Interviewer: Which surface does this minibinder cover? Its target is a NIPSNAP domain-containing protein from Deltaproteobacteria bacterium RBG_16_71_12.

Target sequence: MYLITRTATLKNASITPKALGWAKEIAGYVNKNYPGFDVQVGLEMFGHARVHWSYSAPTLEKLETANAKLIQDQKYWAMIETAKEFWVDGSLKDTIVMVVP

Starting binder: QRVSSFIFEADADDDFAELIWKQILKELPFLNDEQREQIRLVVRFAARNMRAPGSNYEVTFDLADGGLRIRFIVDREDDKARIRVEVYPWDRR

In silico complex, binder last:
């Protein structure tokens, strides 16, 4: 089991409701059109204004296969493009960890 | 402390996965077959996301059985990308 967390930092606190709305909208799109992702959205409450998108995959092969399909989705990329105004440039990060029992 | 680091420039239509993978095999000859397969899959994941338009990107992967953390970073400018791969020792404790 692997846990994938994508994070991005808000440009400022005043846009939090709008950015979170967008984060939920894109997670909803992915969950509806690519069953099995089950993306959850979180907001970091202390230290940094970061939004998290979290999901899991049973294997790295299944993760890569699912990602390969999503990356070809032009509507997904159109949604991503609208997000540039919310996030600090260069703050987008993915972390992939193996879940240990 | 960093075990290895390499940087290269790539054009927008280059195969990022192939470029990164070739360099990983050169820089990390000590990886076993299982570690190589795990890293190969993560490289493909990273390379696909690095081709996304409009932003810089980073992915981090912890290779539990090898005690290594690998970071893949891309900085995009115009039609070029500067790709950096950093390898660190990693201790779960």
């Amino acid at each position: 089991m692997y846990l994938i967390t994508r994070t991005a930092t808000l440009k400022n606190a005043s846009i939090t409701p709008k950015a979170l709305g967008w984060a939920k909208e894109i997670a909803g799109y992915v969950n509806k059109n690519y069953p099995g992702f089950d993306v959850q959205v979180g907001l970091e409450m202390f230290g940094h204004a970061r939004v998290h998108w979290s999901y899991s995959a049973p294997t790295l092969e299944k993760l890569e296969t699912a990602n390969a399909k999503l990356i070809q989705d032009q509507k997904y990329w159109a949604m991503i493009e609208t997000a540039k105004e919310f996030w600090v440039d260069g703050s987008l990060k993915d972390t992939i960890v193996m879940v240990v029992p | 402390q960093r075990v290895s680091s390499f940087i290269f420039e790539a054009d927008a239509d280059d195969d990022f996965a192939e470029l990164i993978w070739k360099q990983i095999l050169k820089e990390l000859p000590f990886l076993n077959d299982e570690q190589r397969e795990q890293i190969r899959l993560v490289v493909r994941f990273a390379a696909r996301n690095m081709r996304a338009p409009g932003s810089n990107y980073e992915v981090t992967f912890d290779l539990a059985d090898g005690g290594l953390r690998i970071r893949f970073i891309v900085d995009r400018e115009d039609d070029k990308a500067r790709i950096r791969v950093e390898v660190y020792p990693w201790d779960r404790r």

Designer: It covers a strand edge and the neighbouring helices. The binder's second strand pairs with target Leu92, Asp94 and Ile96, while its second helix runs from target Leu60 to Trp77. Every structure and binding effect here comes from a predictive model, with nothing measured.

Interviewer: The starting binder is the current lead. What does Q38Y/A52V/V59D do to it?

Designer: On the binder's helix, Gln38 touches target Leu60 and Ala52 touches target Trp77; on its strand, Val59 meets target Asp94 and Ile96. Predicted affinity falls sharply, and no reliable pose emerges. A carboxylate beside target Asp94 may be repelled, though no swap is isolated.

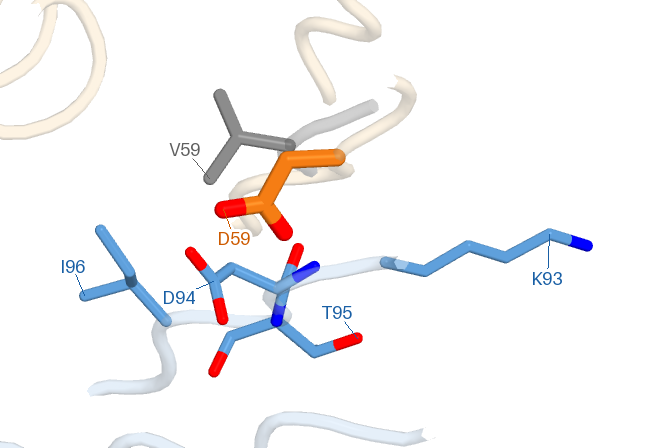
V59D overlaid on the earlier pose, with the old side chain gray, the new one orange and target residues, including Asp94 and Ile96, blue. Each close-up shows one of several predicted models, with close polar atoms joined by dashes; the text follows the consensus of the predictions, so the two can differ.

Interviewer: What about E58D/V59H?

Designer: Binder Glu58 pairs its backbone with target Leu92 and Asp94 and touches Lys93; binder Val59 lies against target Asp94 and Ile96. This design comes out far behind in the prediction, with its placement uncertain. Aspartate favors strands less, and histidine may fit poorly.

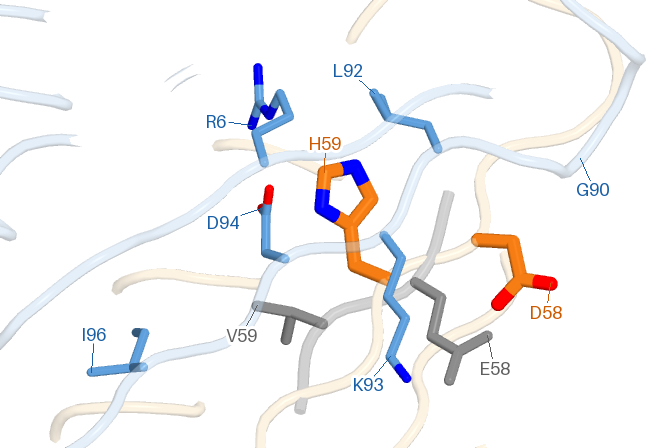
E58D/V59H near target Leu92, Lys93, Asp94 and Ile96.

Interviewer: And N56D/Y57Q/E58L?

Designer: Along the binder's strand, Asn56 touches target Gly90, Tyr57 contacts target Leu92 and hydrogen-bonds to Asp94, and Glu58 pairs with the target backbone. The swaps are predicted to be very harmful. No dependable complex forms, perhaps partly because the aromatic ring is gone.

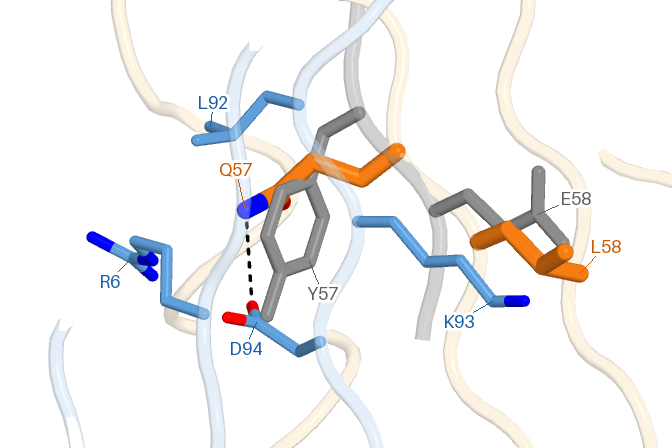
Y57Q/E58L beside target Leu92, Lys93 and Asp94.

Interviewer: How does A52G/E58D/F61R fare?

Designer: Besides the contact with target Trp77 and the paired strand, this changes binder Phe61, which rests against target Leu60 and Ile96. Predicted affinity drops steeply, leaving no trustworthy pose. Arginine's charge probably suits those hydrocarbon neighbours badly, and glycine may loosen the helix.

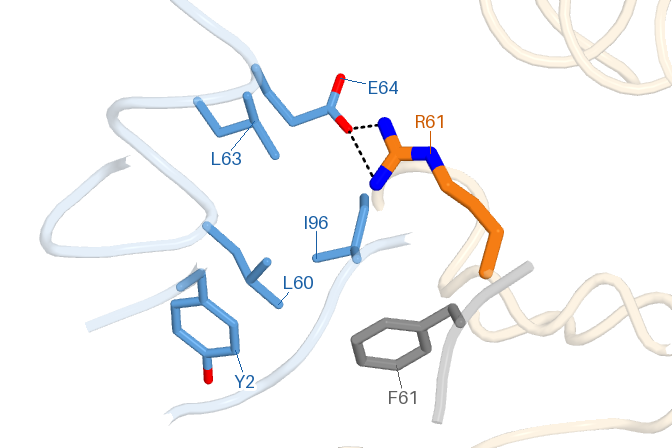
F61R near target Leu60, Leu63 and Ile96.

Interviewer: What happens with F45L/N49D/V59I?

Designer: On the binder's helix, Phe45 reaches target Leu63, Asn67, Asp94 and Ile96, while Asn49 hydrogen-bonds to target Arg6 and Asn67. Binder Val59 faces the target strand. The design lands far behind in the prediction, without a settled pose. Leucine may be too small to bridge the target's helix and strand.

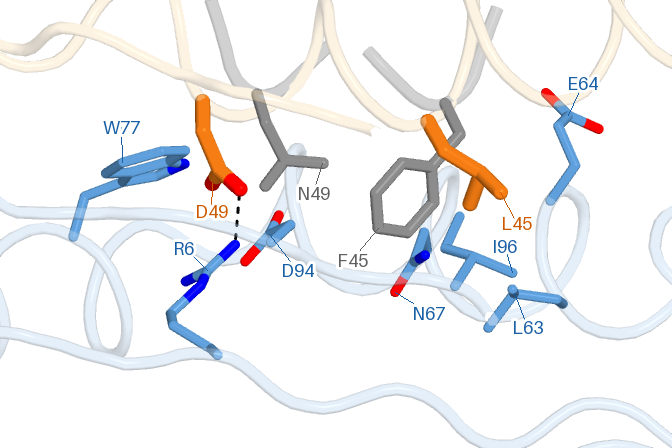
F45L/N49D among target Arg6, Leu63, Asn67 and Asp94.

Interviewer: And V42W/T60I?

Designer: Binder Val42, on the helix, touches target Leu60; binder Thr60 shares backbone hydrogen bonds with target Asp94 and Ile96. The pair is predicted to be strongly harmful. With no reliable pose to inspect, crowding by tryptophan is only a guess.

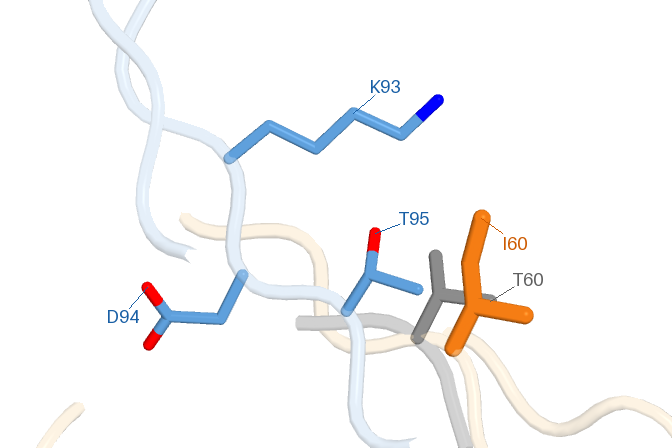
T60I opposite target Lys93, Asp94 and Thr95.

Interviewer: What does N49D/A64K do?

Designer: Binder Asn49 bonds to target Arg6 and Asn67, and binder Ala64, in a loop, touches target Met98. Predicted affinity falls a long way, and the pose becomes uncertain. Aspartate might seem suited to target Arg6, but nearby Asp94 could repel it.

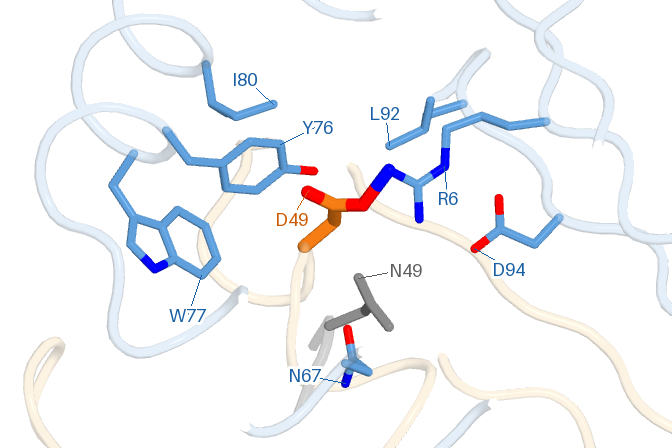
N49D near target Arg6, Asn67 and Asp94.

Interviewer: How about F45Y/N49Q/D62V?

Designer: Binder Phe45 bridges the target's helix and strand, Asn49 bonds to target Arg6 and Asn67, and the binder's strand residue Asp62 grazes target Ile96 and Val97. This comes out behind in the prediction. Tyrosine adds a hydrogen bond to target Asp94, but glutamine keeps only the Arg6 bond, and binder Pro53 leaves target Trp77. Those losses may outweigh the gain.

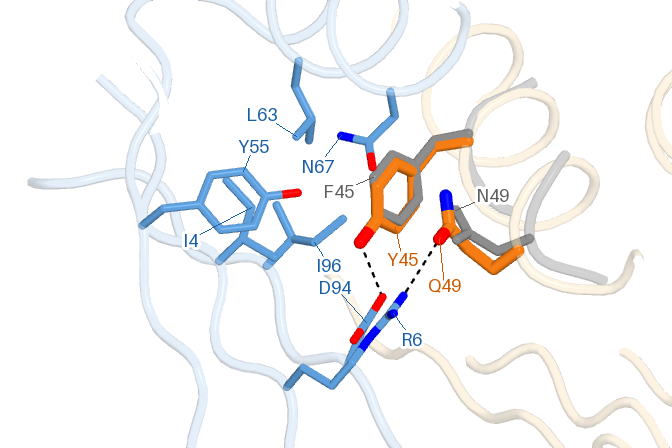
F45Y/N49Q with target Arg6, Asn67 and Asp94.

Interviewer: And Y57E/F61M?

Designer: Binder Tyr57 engages target Leu92 and Asp94; binder Phe61 covers target Leu60 and Ile96. Predicted affinity falls. Methionine keeps those hydrophobic contacts, but glutamate only brushes target Leu92, and binder Asn49 loses its bond to target Arg6. Removing tyrosine's ring and hydroxyl seems the likelier cost.

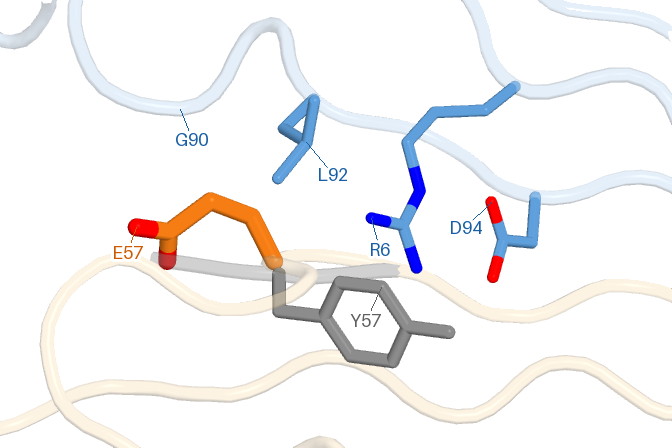
Y57E beside target Arg6, Leu92 and Asp94.

Interviewer: What of R44Q/V59L?

Designer: Binder Arg44, on the helix, forms a salt bridge with target Glu64; binder Val59 meets target Asp94 and Ile96. The pair is predicted to be harmless, about level with the current lead, and is not kept. Glutamine still touches target Glu64, and leucine retains valine's partners, suggesting that the salt bridge is dispensable.

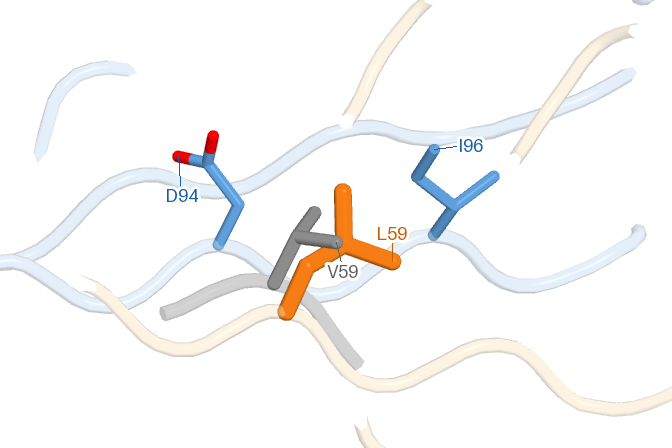
V59L against target Asp94 and Ile96.

Interviewer: And P53N/E58K/F61K?

Designer: The binder's loop residue Pro53 touches target Trp77, its Glu58 lies beside target Lys93, and its Phe61 covers target Leu60 and Ile96. Predicted affinity plunges, with no credible placement. One lysine may repel target Lys93 while the other brings charge into a hydrophobic patch.

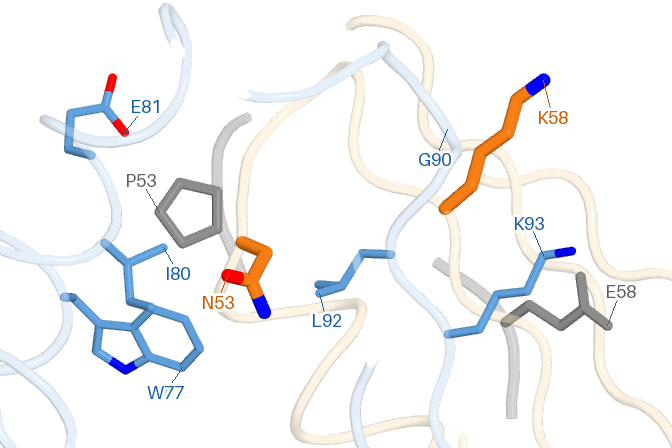
P53N/E58K overlaid on the earlier pose, near target Trp77 and Lys93.

Interviewer: How does F45Y/W90F fare?

Designer: Binder Phe45 sits among target Leu63, Asn67, Asp94 and Ile96; binder Trp90, in a loop, has no lasting target contact. The design comes out ahead in the prediction and becomes the current lead. Tyrosine preserves the ring's contacts and hydrogen-bonds to target Asp94, while binder Leu41 gains contact with target Glu64. The hydroxyl plausibly helps, though W90F may contribute.

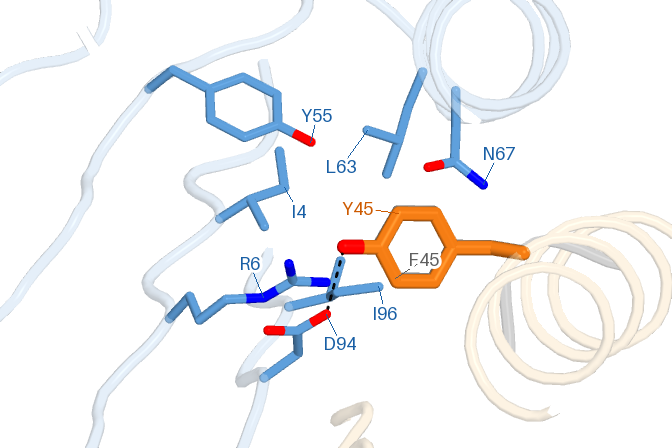
F45Y among target Leu63, Asn67, Asp94 and Ile96.

Interviewer: From that lead, what does V42D/R44K/Y57K do?

Designer: Binder Val42 touches target Leu60, Arg44 pairs with target Glu64, and Tyr57 engages target Leu92 and Asp94. The combination is predicted to be very harmful and yields no reliable pose. Charged replacements for valine and tyrosine probably suit the target's leucines poorly.

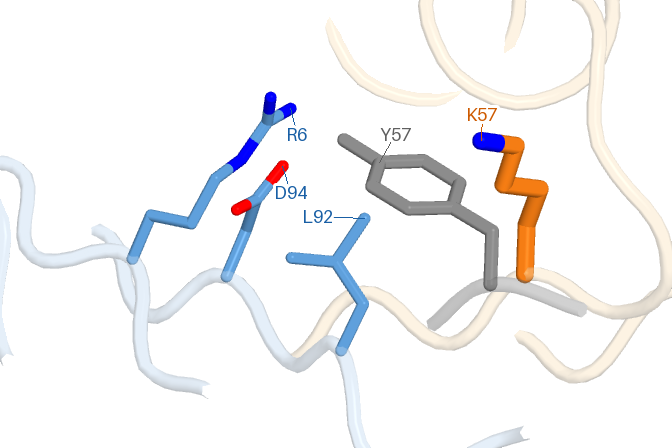
Y57K near target Arg6, Leu92 and Asp94.

Interviewer: And Q38E/F61L?

Designer: Binder Gln38 and Phe61 both touch target Leu60, and the ring also reaches Ile96. Predicted affinity falls sharply. Glutamate keeps its contact, but leucine only skims target Leu60. Binder Glu58 gains a salt bridge to target Lys93 yet loses its backbone bond to Leu92, and binder Asn56 leaves target Gly90. An underfilled patch may unsettle the strand.

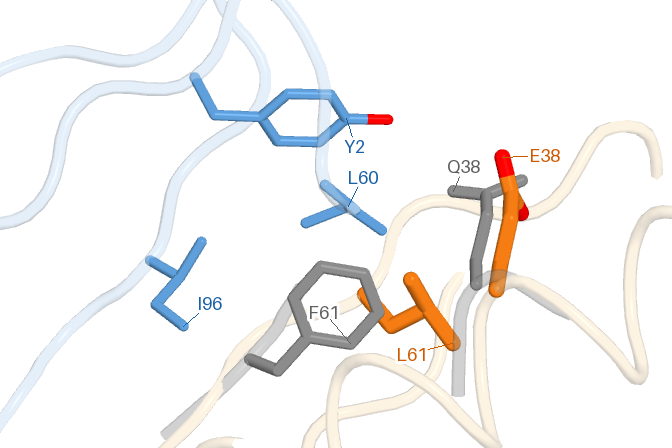
Q38E/F61L beside target Tyr2, Leu60 and Ile96.

Interviewer: What about A52M/P53F/S55K?

Designer: In the current lead, Ala52 touches target Trp77, Pro53 only grazes target Glu81, and the loop's Ser55 makes no stable contact. Predicted affinity rises, making this the current lead. Methionine reaches target Ile71 and Trp77, phenylalanine meets target Arg6, Trp77, Ile80 and Leu92, and lysine stays unengaged. Covering this largely hydrophobic patch likely helps, even though binder Glu37 now approaches the like-charged target Glu61.

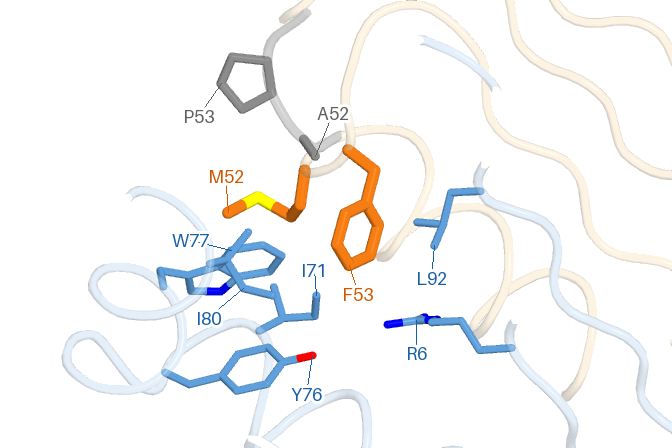
A52M/P53F near target Ile71, Trp77, Ile80 and Leu92, with the old binder overlaid on the new pose.

Interviewer: How does V59F/D62V compare with that?

Designer: Binder Val59 contacts target Asp94 and Ile96, and binder Asp62 now pairs its backbone with target Ile96. This comes out far behind in the prediction. Phenylalanine keeps the same partners, but the new valine loses the backbone bond. Binder Tyr45 loses packing against target Asp94, and binder Asn49 its bond to target Asn67. The added ring may crowd the helix.

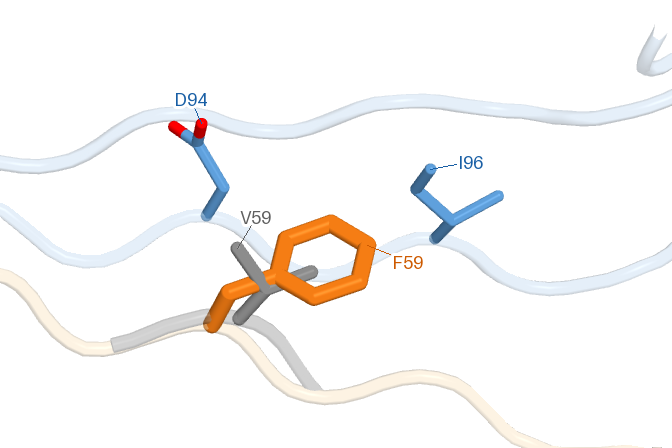
V59F against target Asp94 and Ile96.

Interviewer: And A47N/N49Q/D62V?

Designer: Binder Ala47, on the helix, has no steady partner; Asn49 bonds to target Arg6 and Asn67, and Asp62 to target Ile96's backbone. The swaps are predicted to be strongly harmful. Those bonds all persist, and binder Asn47 stays unengaged, so the contacts don't explain the result.

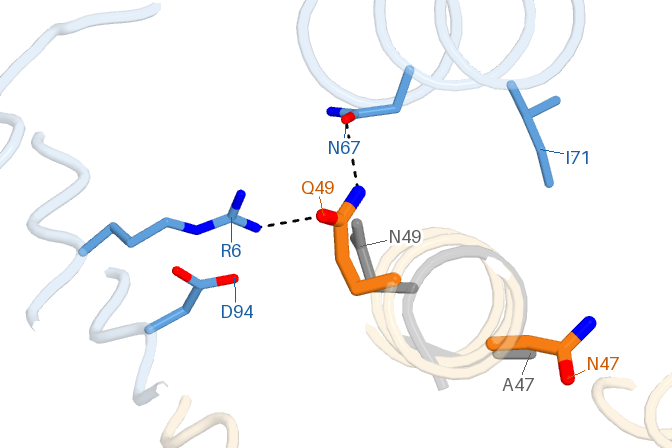
A47N/N49Q with target Arg6, Asn67, Ile71 and Asp94.

Interviewer: What happens with V59F/A64P?

Designer: Binder Val59 meets target Asp94 and Ile96, while binder Ala64 just brushes target Met98. Predicted affinity falls steeply. Proline settles against target Met98, and phenylalanine keeps valine's partners. Binder Asn49 trades target Arg6 for Asp94, and binder Tyr45 again loses packing against that aspartate, which suggests crowding by the ring.

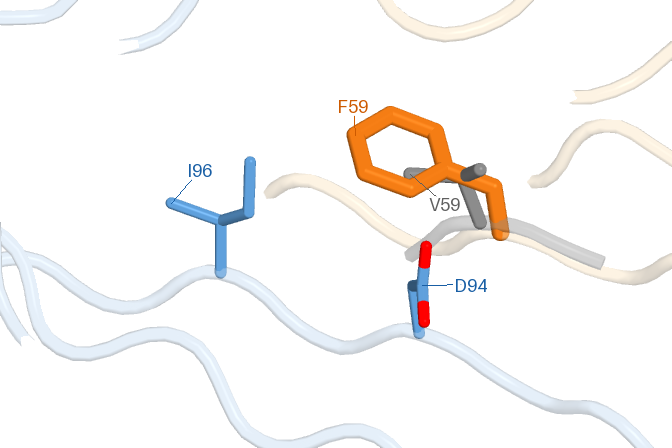
V59F beside target Asp94 and Ile96.

Interviewer: Which design is best overall?

Designer: The one carrying F45Y/A52M/P53F/S55K/W90F. It comes out far ahead of the start in the prediction, with a confidently modelled interface.

Final binder: QRVSSFIFEADADDDFAELIWKQILKELPFLNDEQREQIRLVVRYAARNMRMFGKNYEVTFDLADGGLRIRFIVDREDDKARIRVEVYPFDRR

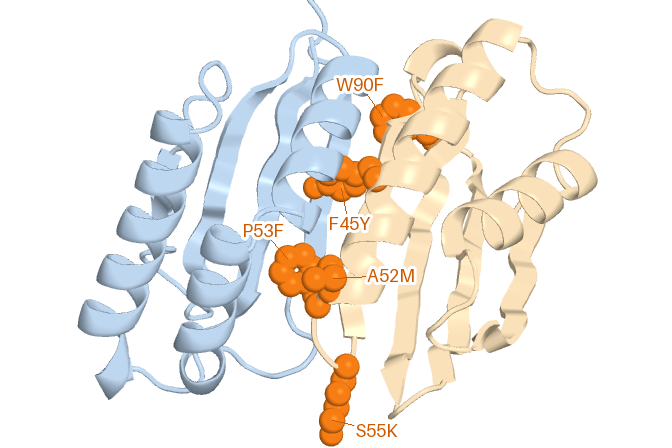
The final complex, with the target pale blue, the binder pale orange and side chains that differ from the start as orange spheres.

Interviewer: What does this target want from a binder?

Designer: The predictions favor a strand whose backbone at binder positions 58, 60 and 62 pairs with target Leu92, Asp94 and Ile96. That strand carries aromatic Tyr57 and Phe61, with valine or leucine at 59. On the binder's helix, they favor compact Val42 against target Leu60, Tyr45 bonding to target Asp94, and Asn49 between target Arg6 and Asn67. Large hydrophobic residues at binder positions 52 and 53 cover the patch around target Trp77. Binder Arg48 keeps a salt bridge to target Glu64, while position 44 appears not to need one.

The predictions disfavor designs with charge at binder positions 42, 57, 59 or 61, a ring at 59, aspartate or glutamine at 49, or valine at 62. Because the swaps come in groups, each single-position preference remains an inference.